Antibody Fv variants against tubulin-specific chaperone A

The target was tubulin-specific chaperone A from Saccharomycetaceae: MAPTQLDIKVKALKRLTKEEGYYQQELKDQEAHVAKLKEDKSVDPYDLKKQEEVLDDTKRLLPTLYEKIREFKEDLEQFLKTYQGTEDVSDARSAITSAQELLDSK

The starting Fv, numbered sequentially along each chain (H: heavy, L: light, target residues unprefixed), was: VH: QVQLVQSGAEVKKPGASVKVSCKAFGYTSTHDTMHWVRQAPGQGLEWVGWIKMRKGNTNYAQKFQGRVTMTRDTSISTAYMELSRLRSDDTAVYYCARTDIFIYAFDIWGQGTMVTVSS VL: DIQMTQSPSSVSASVGDRVTIACRASESIIKELNWYQQRPGKAPQLLIYAASNLQSGVPSRFSGSGSGTDFTLTINSLQPEDFATYYCQQNLDDVYTFGGGTKLEIK

All structures and binding effects described here were predicted by computation, and none was measured.

The first mutant, H:T30F + L:I30F, had weaker predicted binding than the starting design. In CDR-L1, L:I30 had rested against target F72 and D75, while H:T30 in CDR-H1 had no stable partner. The mutant could not be placed reliably, so the contacts did not reveal which phenylalanine was responsible.

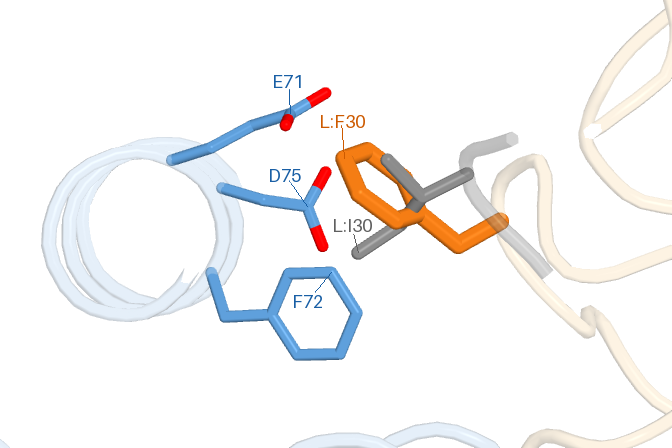
L:I30F beside target E71, F72 and D75, with the old side chain gray, the new one orange and target residues blue. Here and below, any dashes link polar atoms that lie close in one sampled model; the discussion ignores those that don't recur across predictions.

H:Y104N + L:N91Y made predicted binding much stronger and became the current lead. In CDR-H3, H:Y104 had lain against target R15, L16 and K68, whereas the asparagine made no lasting contact. In CDR-L3, L:N91 gave up a backbone hydrogen bond to R15, and the tyrosine only grazed K68. The Fv shifted, losing salt bridges to E19 and R15 but bringing H:I101 onto Y22, H:F102 onto E26 and L:D93 onto I8. The gain probably came from this repositioning and could not be assigned to either replacement alone.

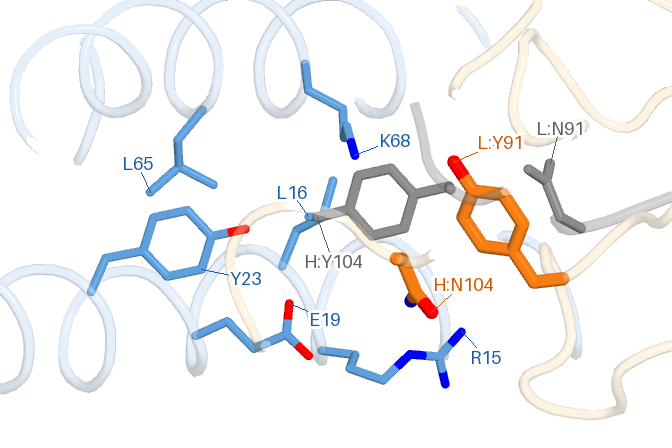
H:Y104N + L:N91Y with target R15, L16, E19 and K68.

Adding H:K55N + H:I101V to that lead weakened predicted binding. H:I101 in CDR-H3 had touched target E19, Y22 and Y23, with a backbone hydrogen bond to Y23; the shorter valine met L61 instead. In CDR-H2, H:K55 had only brushed Y22, and the asparagine found no steady partner. H:R54 gained contact with Y22, while H:F102 lost E26.

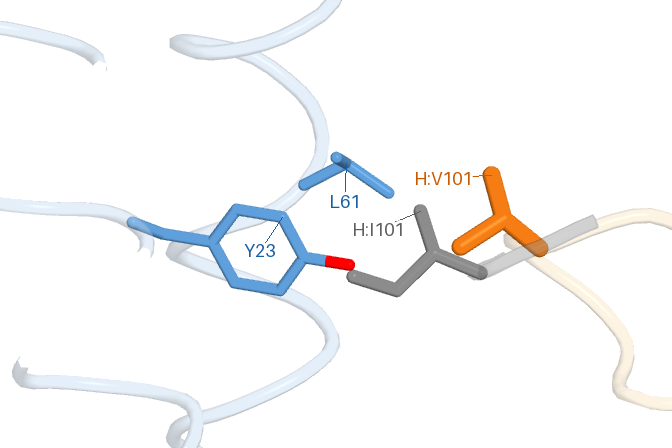
H:I101V with target Y23 and L61, the old binder overlaid on the new pose.

H:Y27R + L:E27D also had weaker predicted binding. H:Y27 in CDR-H1 had hydrogen-bonded to target E26, and the arginine formed a salt bridge with E53 instead. L:D27 in CDR-L1 kept contact with Q5 and added I8. As the pose moved, H:T30 and H:H31 found new partners, but H:H31 and H:I101 left Y22 and H:F102 left Y23. These exchanges did not clearly account for the decline.

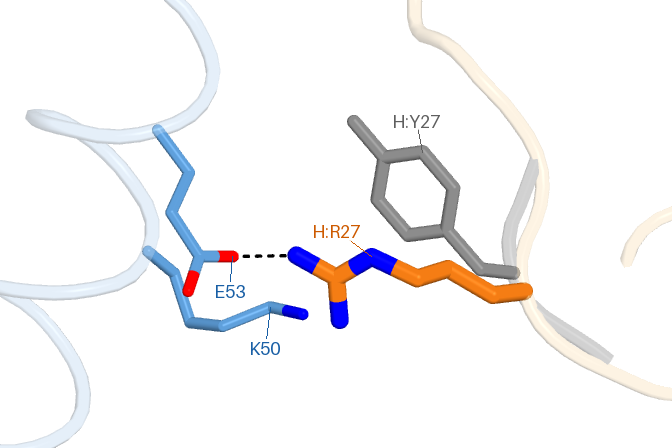
H:Y27R with target K50 and E53, the old binder overlaid on the new pose.

H:Y27R + L:L92I gave much weaker predicted binding than the current lead. The arginine traded the hydrogen bond to target E26 for salt bridges to E53 and D57, and the same heavy-chain contacts with Y22 and Y23 disappeared as the Fv moved. In CDR-L3, L:I92 retained the leucine's contacts with I8, F72 and R15 and added A12, so its contacts did not explain the larger drop.

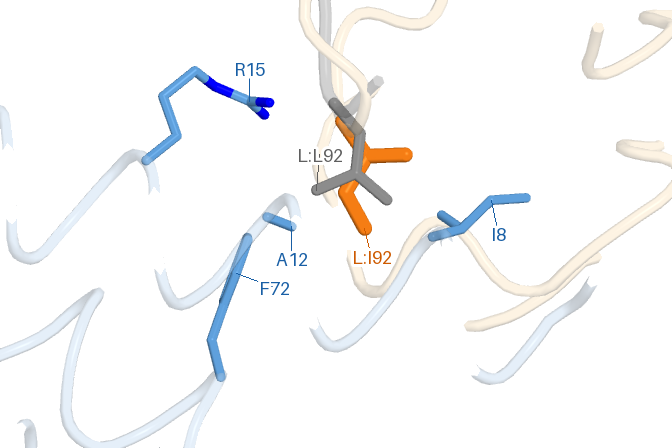
L:L92I among target I8, A12, R15 and F72.

With H:I101V + L:L92Y, predicted binding was far weaker. The replacements altered both the isoleucine lying against target E19, Y22 and Y23 and the leucine lying against I8 and F72. No dependable pose emerged, leaving it unclear how the smaller valine or the bulkier tyrosine would sit.

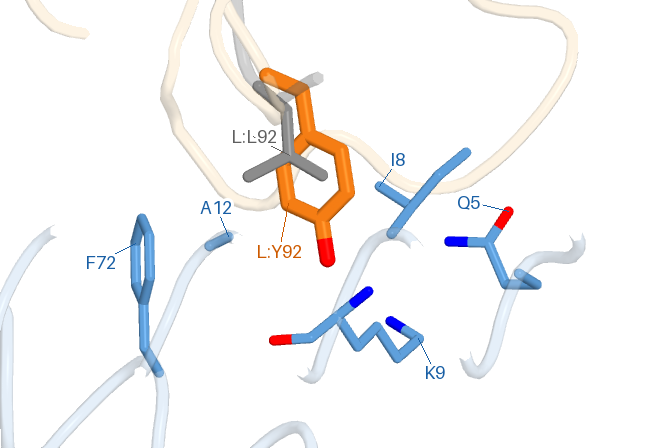
L:L92Y with target I8, A12 and F72, the mutant overlaid on the earlier design's pose.

The mutant H:T30Y + L:I30N was predicted to bind much more weakly. H:T30 had only skimmed target E26, but L:I30 had covered E71, F72 and D75. Isoleucine may have fitted against the F72 ring better than a polar asparagine or the bulkier phenylalanine tried earlier, although the mutant's placement was uncertain and the tyrosine could also have contributed.

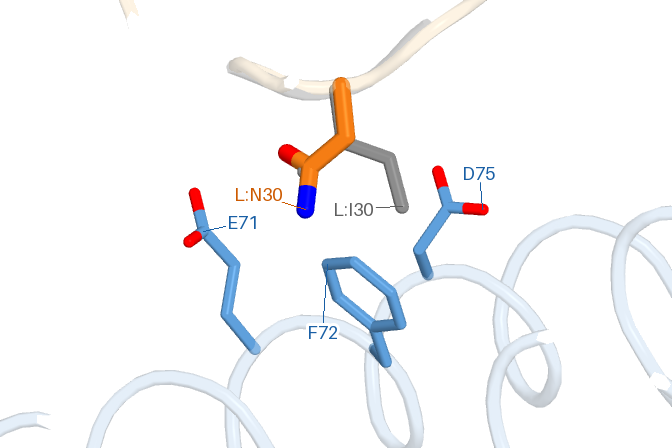
L:I30N with target E71, F72 and D75, the mutant overlaid on the earlier design's pose.

H:F102E + L:E32M greatly weakened predicted binding. H:F102 in CDR-H3 had nestled among target Y23, E26, T58 and L61, and L:E32 in CDR-L1 had formed a salt bridge with K68 while touching F72. Glutamate would put negative charge near E26, and methionine could not keep the salt bridge. Both were plausible costs, but there was no trustworthy pose to confirm them.

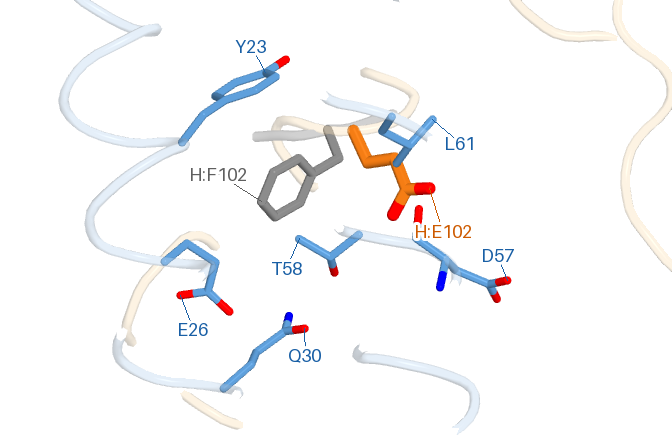
H:F102E with target Y23, E26, T58 and L61, the mutant overlaid on the earlier design's pose.

The neighbouring replacements H:I101V + H:F102L left predicted binding far weaker than that of the current lead. Valine touched target Y23 and L61 but lacked the isoleucine's contacts with E19 and Y22 and its backbone hydrogen bond. Leucine kept L61 and reached T64, giving up Y23, E26 and T58. The Fv moved, bringing H:K55 onto Y22 but parting L:I30 from E71 and L:D93 from I8. Shrinking both side chains at once may have left CDR-H3 too little bulk to cover this surface.

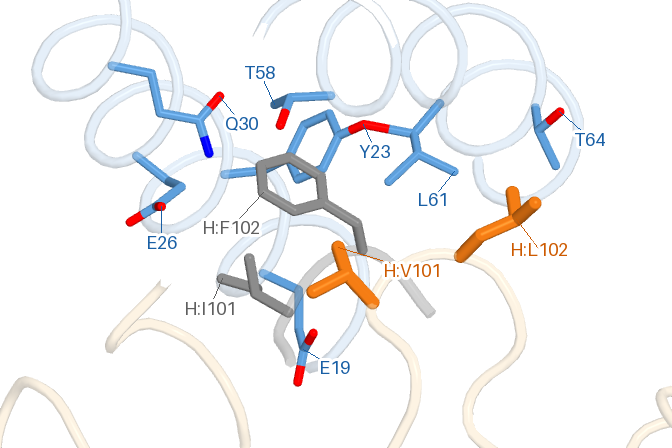
H:I101V + H:F102L with target Y23, E26, L61 and T64.

For H:F102R + L:I30E, predicted binding was again much weaker. Both replacements put charge where a hydrophobic side chain had been, at target Y23 and L61 for H:F102 and at F72 for L:I30. The glutamate might also have been repelled by E71 and D75, though the complex could not be modelled with confidence.

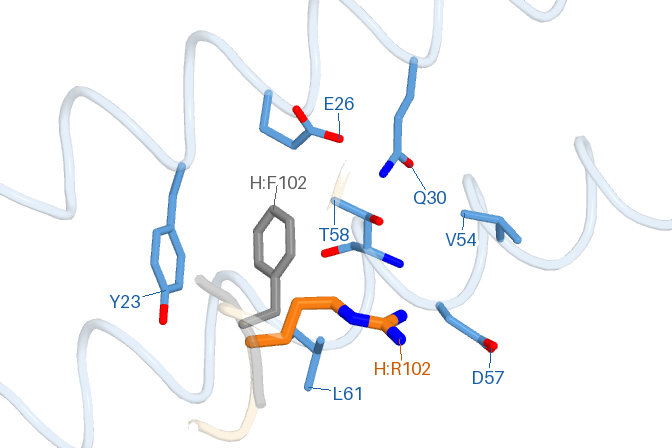
H:F102R with target Y23, E26, D57 and L61, the mutant overlaid on the earlier design's pose.

H:F102H + L:L92Y left predicted binding about unchanged, and the current lead was kept. Histidine lay against target R60 in place of the phenylalanine's partners, while tyrosine preserved the leucine's contacts with I8, F72 and R15 and added A12. In the shifted pose, H:R54 gained a salt bridge to E26 and L:E27 reached I8. These gains may have offset the loss of contacts with Y22 and the approach of L:E32 to the similarly charged E71.

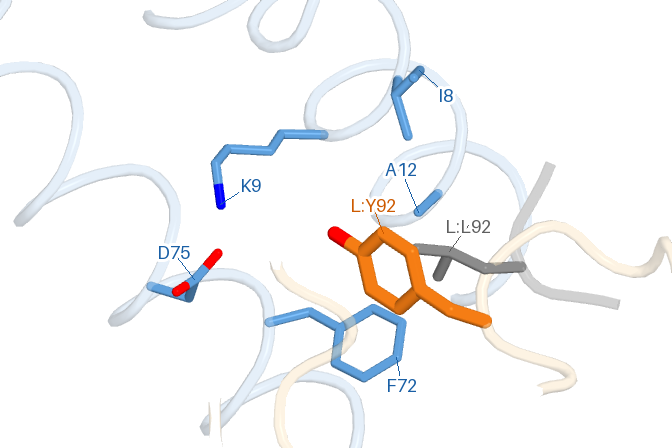
L:L92Y with target I8, K9, A12 and F72.

With H:T99N + H:I101V, predicted binding was stronger, and this mutant became the current lead. Neither threonine nor asparagine at H:99 in CDR-H3 made a lasting target contact, and valine exchanged E19, Y22 and Y23 for L61. The Fv settled differently, with H:T30 against V54 and H:H31 touching Y23 and hydrogen-bonding to T58, while H:H31 left Y22 and H:F102 left Y23 and E26. Since the earlier mutants containing H:I101V had all fared worse, H:T99N may have helped indirectly by altering the loop's shape, but it was never tested alone.

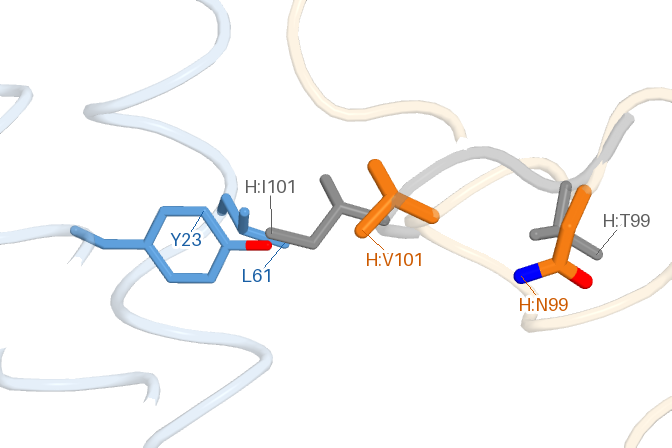
H:T99N + H:I101V with target Y23 and L61, the old binder overlaid on the new pose.

On this lead, H:R54S + L:D94K made predicted binding much weaker. H:R54 in CDR-H2 had lain along target E26 and formed a salt bridge with it, whereas the short serine had no stable partner. L:D94 in CDR-L3 had touched R15; lysine gained a salt bridge to E19 but placed its positive charge near that arginine. The lost E26 pairing and the repulsion were both likely costs, and a new salt bridge from L:D93 to R15 did not rescue the mutant.

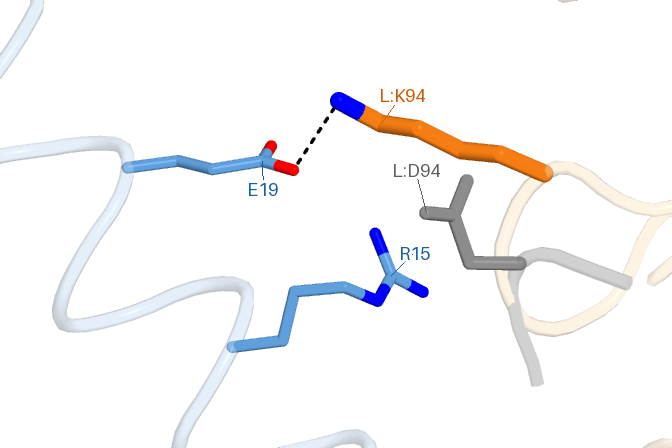
L:D94K with target R15 and E19.

H:K55T + L:L92Y was also predicted to bind far more weakly. In the current lead, H:K55 rested on target Y22 and formed a salt bridge with E26, while L:L92 touched A12 and F72 and made a backbone hydrogen bond to R15. Threonine may have suited Y22 poorly, or the tyrosine may have been harder to accommodate in this background. Without a reliable pose, the cause remained open.

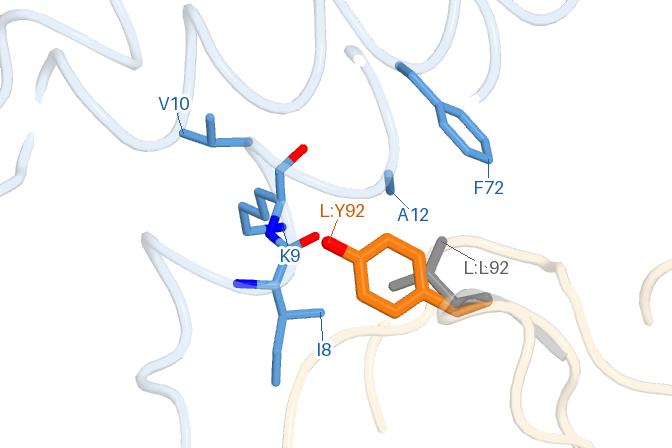
L:L92Y with target I8, A12 and F72, the mutant overlaid on the earlier design's pose.

H:Y27S + H:K55N strengthened predicted binding and was carried forward as the current lead. H:Y27 no longer had a steady target partner by this stage, and serine had none either. At H:55, asparagine replaced the lysine's contact with Y22 and its salt bridge to E26 with a hydrogen bond to Y22. H:T30 also came to rest against D57, gaining hydrogen bonds that included one involving the backbone. The smaller serine may have let CDR-H1 sit closer, although neither replacement was isolated, and H:K55N had earlier been part of a mutant that fared worse.

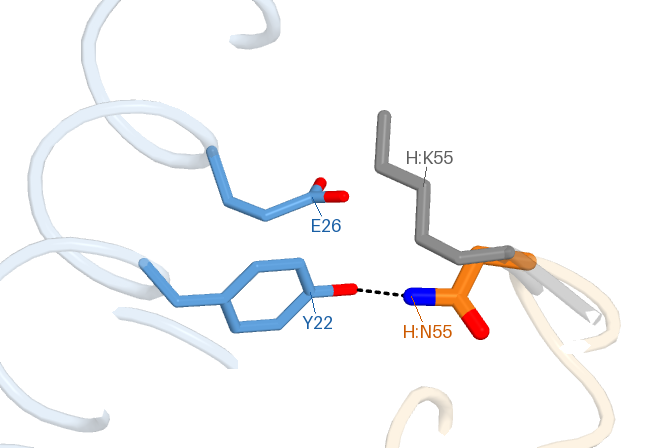
H:K55N with target Y22 and E26.

Adding H:S29Y + L:S28N gave much weaker predicted binding. H:S29 in CDR-H1 had only grazed target D57, and the larger tyrosine did no more than graze D57 and R60. In CDR-L1, L:S28 had made a backbone hydrogen bond to Q5, whereas asparagine lay against K9. H:H31 also lost contact with E26. The mutant may have suffered from giving up a hydrogen bond while adding bulk that found little to rest on.

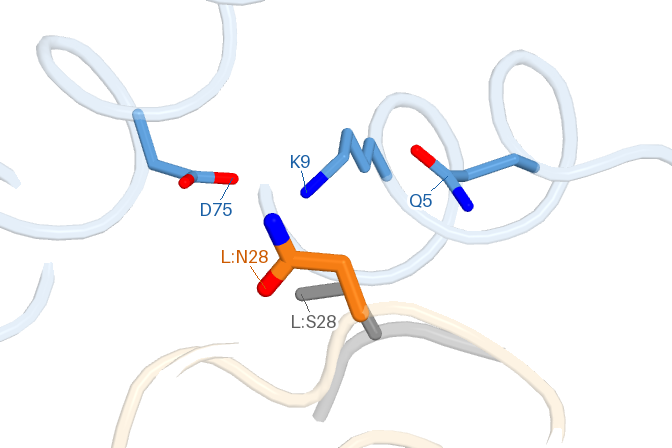
L:S28N with target Q5, K9 and D75.

For H:R54Y + H:F102T, predicted binding was far weaker than for the current lead. Tyrosine stayed against target E26 and hydrogen-bonded to Q30, but could not keep the arginine's salt bridge. H:F102 had covered R60 and L61, while the small threonine only brushed T64, and H:H31 again lost E26. Losing the charge pair, the ring's contacts or both probably explained the drop.

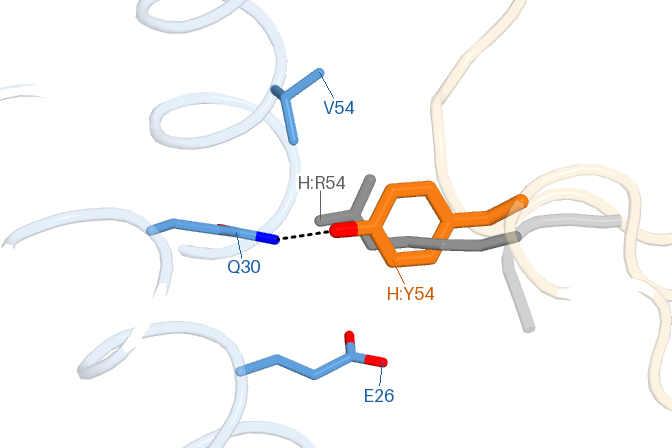
H:R54Y with target E26, Q30 and V54.

The best design overall carried H:Y27S + H:K55N + H:T99N + H:I101V + H:Y104N + L:N91Y. Its predicted binding was much stronger than that of the starting Fv, and its interface was modelled with confidence. Its sequence was: VH: QVQLVQSGAEVKKPGASVKVSCKAFGSTSTHDTMHWVRQAPGQGLEWVGWIKMRNGNTNYAQKFQGRVTMTRDTSISTAYMELSRLRSDDTAVYYCARNDVFINAFDIWGQGTMVTVSS VL: DIQMTQSPSSVSASVGDRVTIACRASESIIKELNWYQQRPGKAPQLLIYAASNLQSGVPSRFSGSGSGTDFTLTINSLQPEDFATYYCQQYLDDVYTFGGGTKLEIK

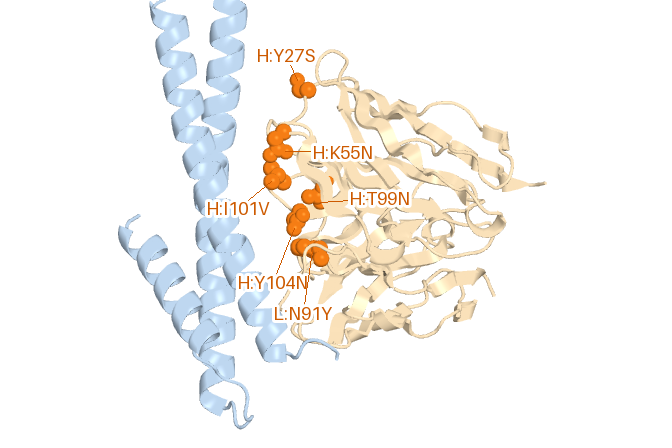
The whole final complex, with the target pale blue, the binder pale orange and the side chains that differ from the start as orange spheres.

On the heavy chain, the predictions favored polar side chains able to hydrogen-bond to the target's helices: H:T30 at D57, H:H31 at T58, H:K52 at Y23 and H:N55 at Y22. They also favored a positive charge at H:54 facing E26, with valine at H:101 against L61 and an aromatic ring at H:102 over R60 and L61. The valine was part of an improvement only alongside H:N99. That residue, H:S27, H:N104 and L:Y91 made little or no direct contact and may have mattered through loop shape or the position of the Fv.

On the light chain, the predictions favored aliphatic side chains at L:30 and L:92 around target F72, and a negative charge at L:32 paired with K68. L:I2 and L:E27 covered I8, L:S28 and L:L92 made backbone hydrogen bonds to Q5 and R15, respectively, and L:D94 lay against R15.

Predicted binding was weaker in mutants that removed H:R54, put a charged or smaller non-aromatic residue at H:102, replaced L:I30, or introduced an aromatic ring at H:29 or H:30, arginine at H:27 or lysine at L:94. Tyrosine at L:92 was tolerated only together with H:F102H, and a new salt bridge was no guarantee of improvement. Because every mutant carried two replacements, these preferences rested on combinations and could differ in another background.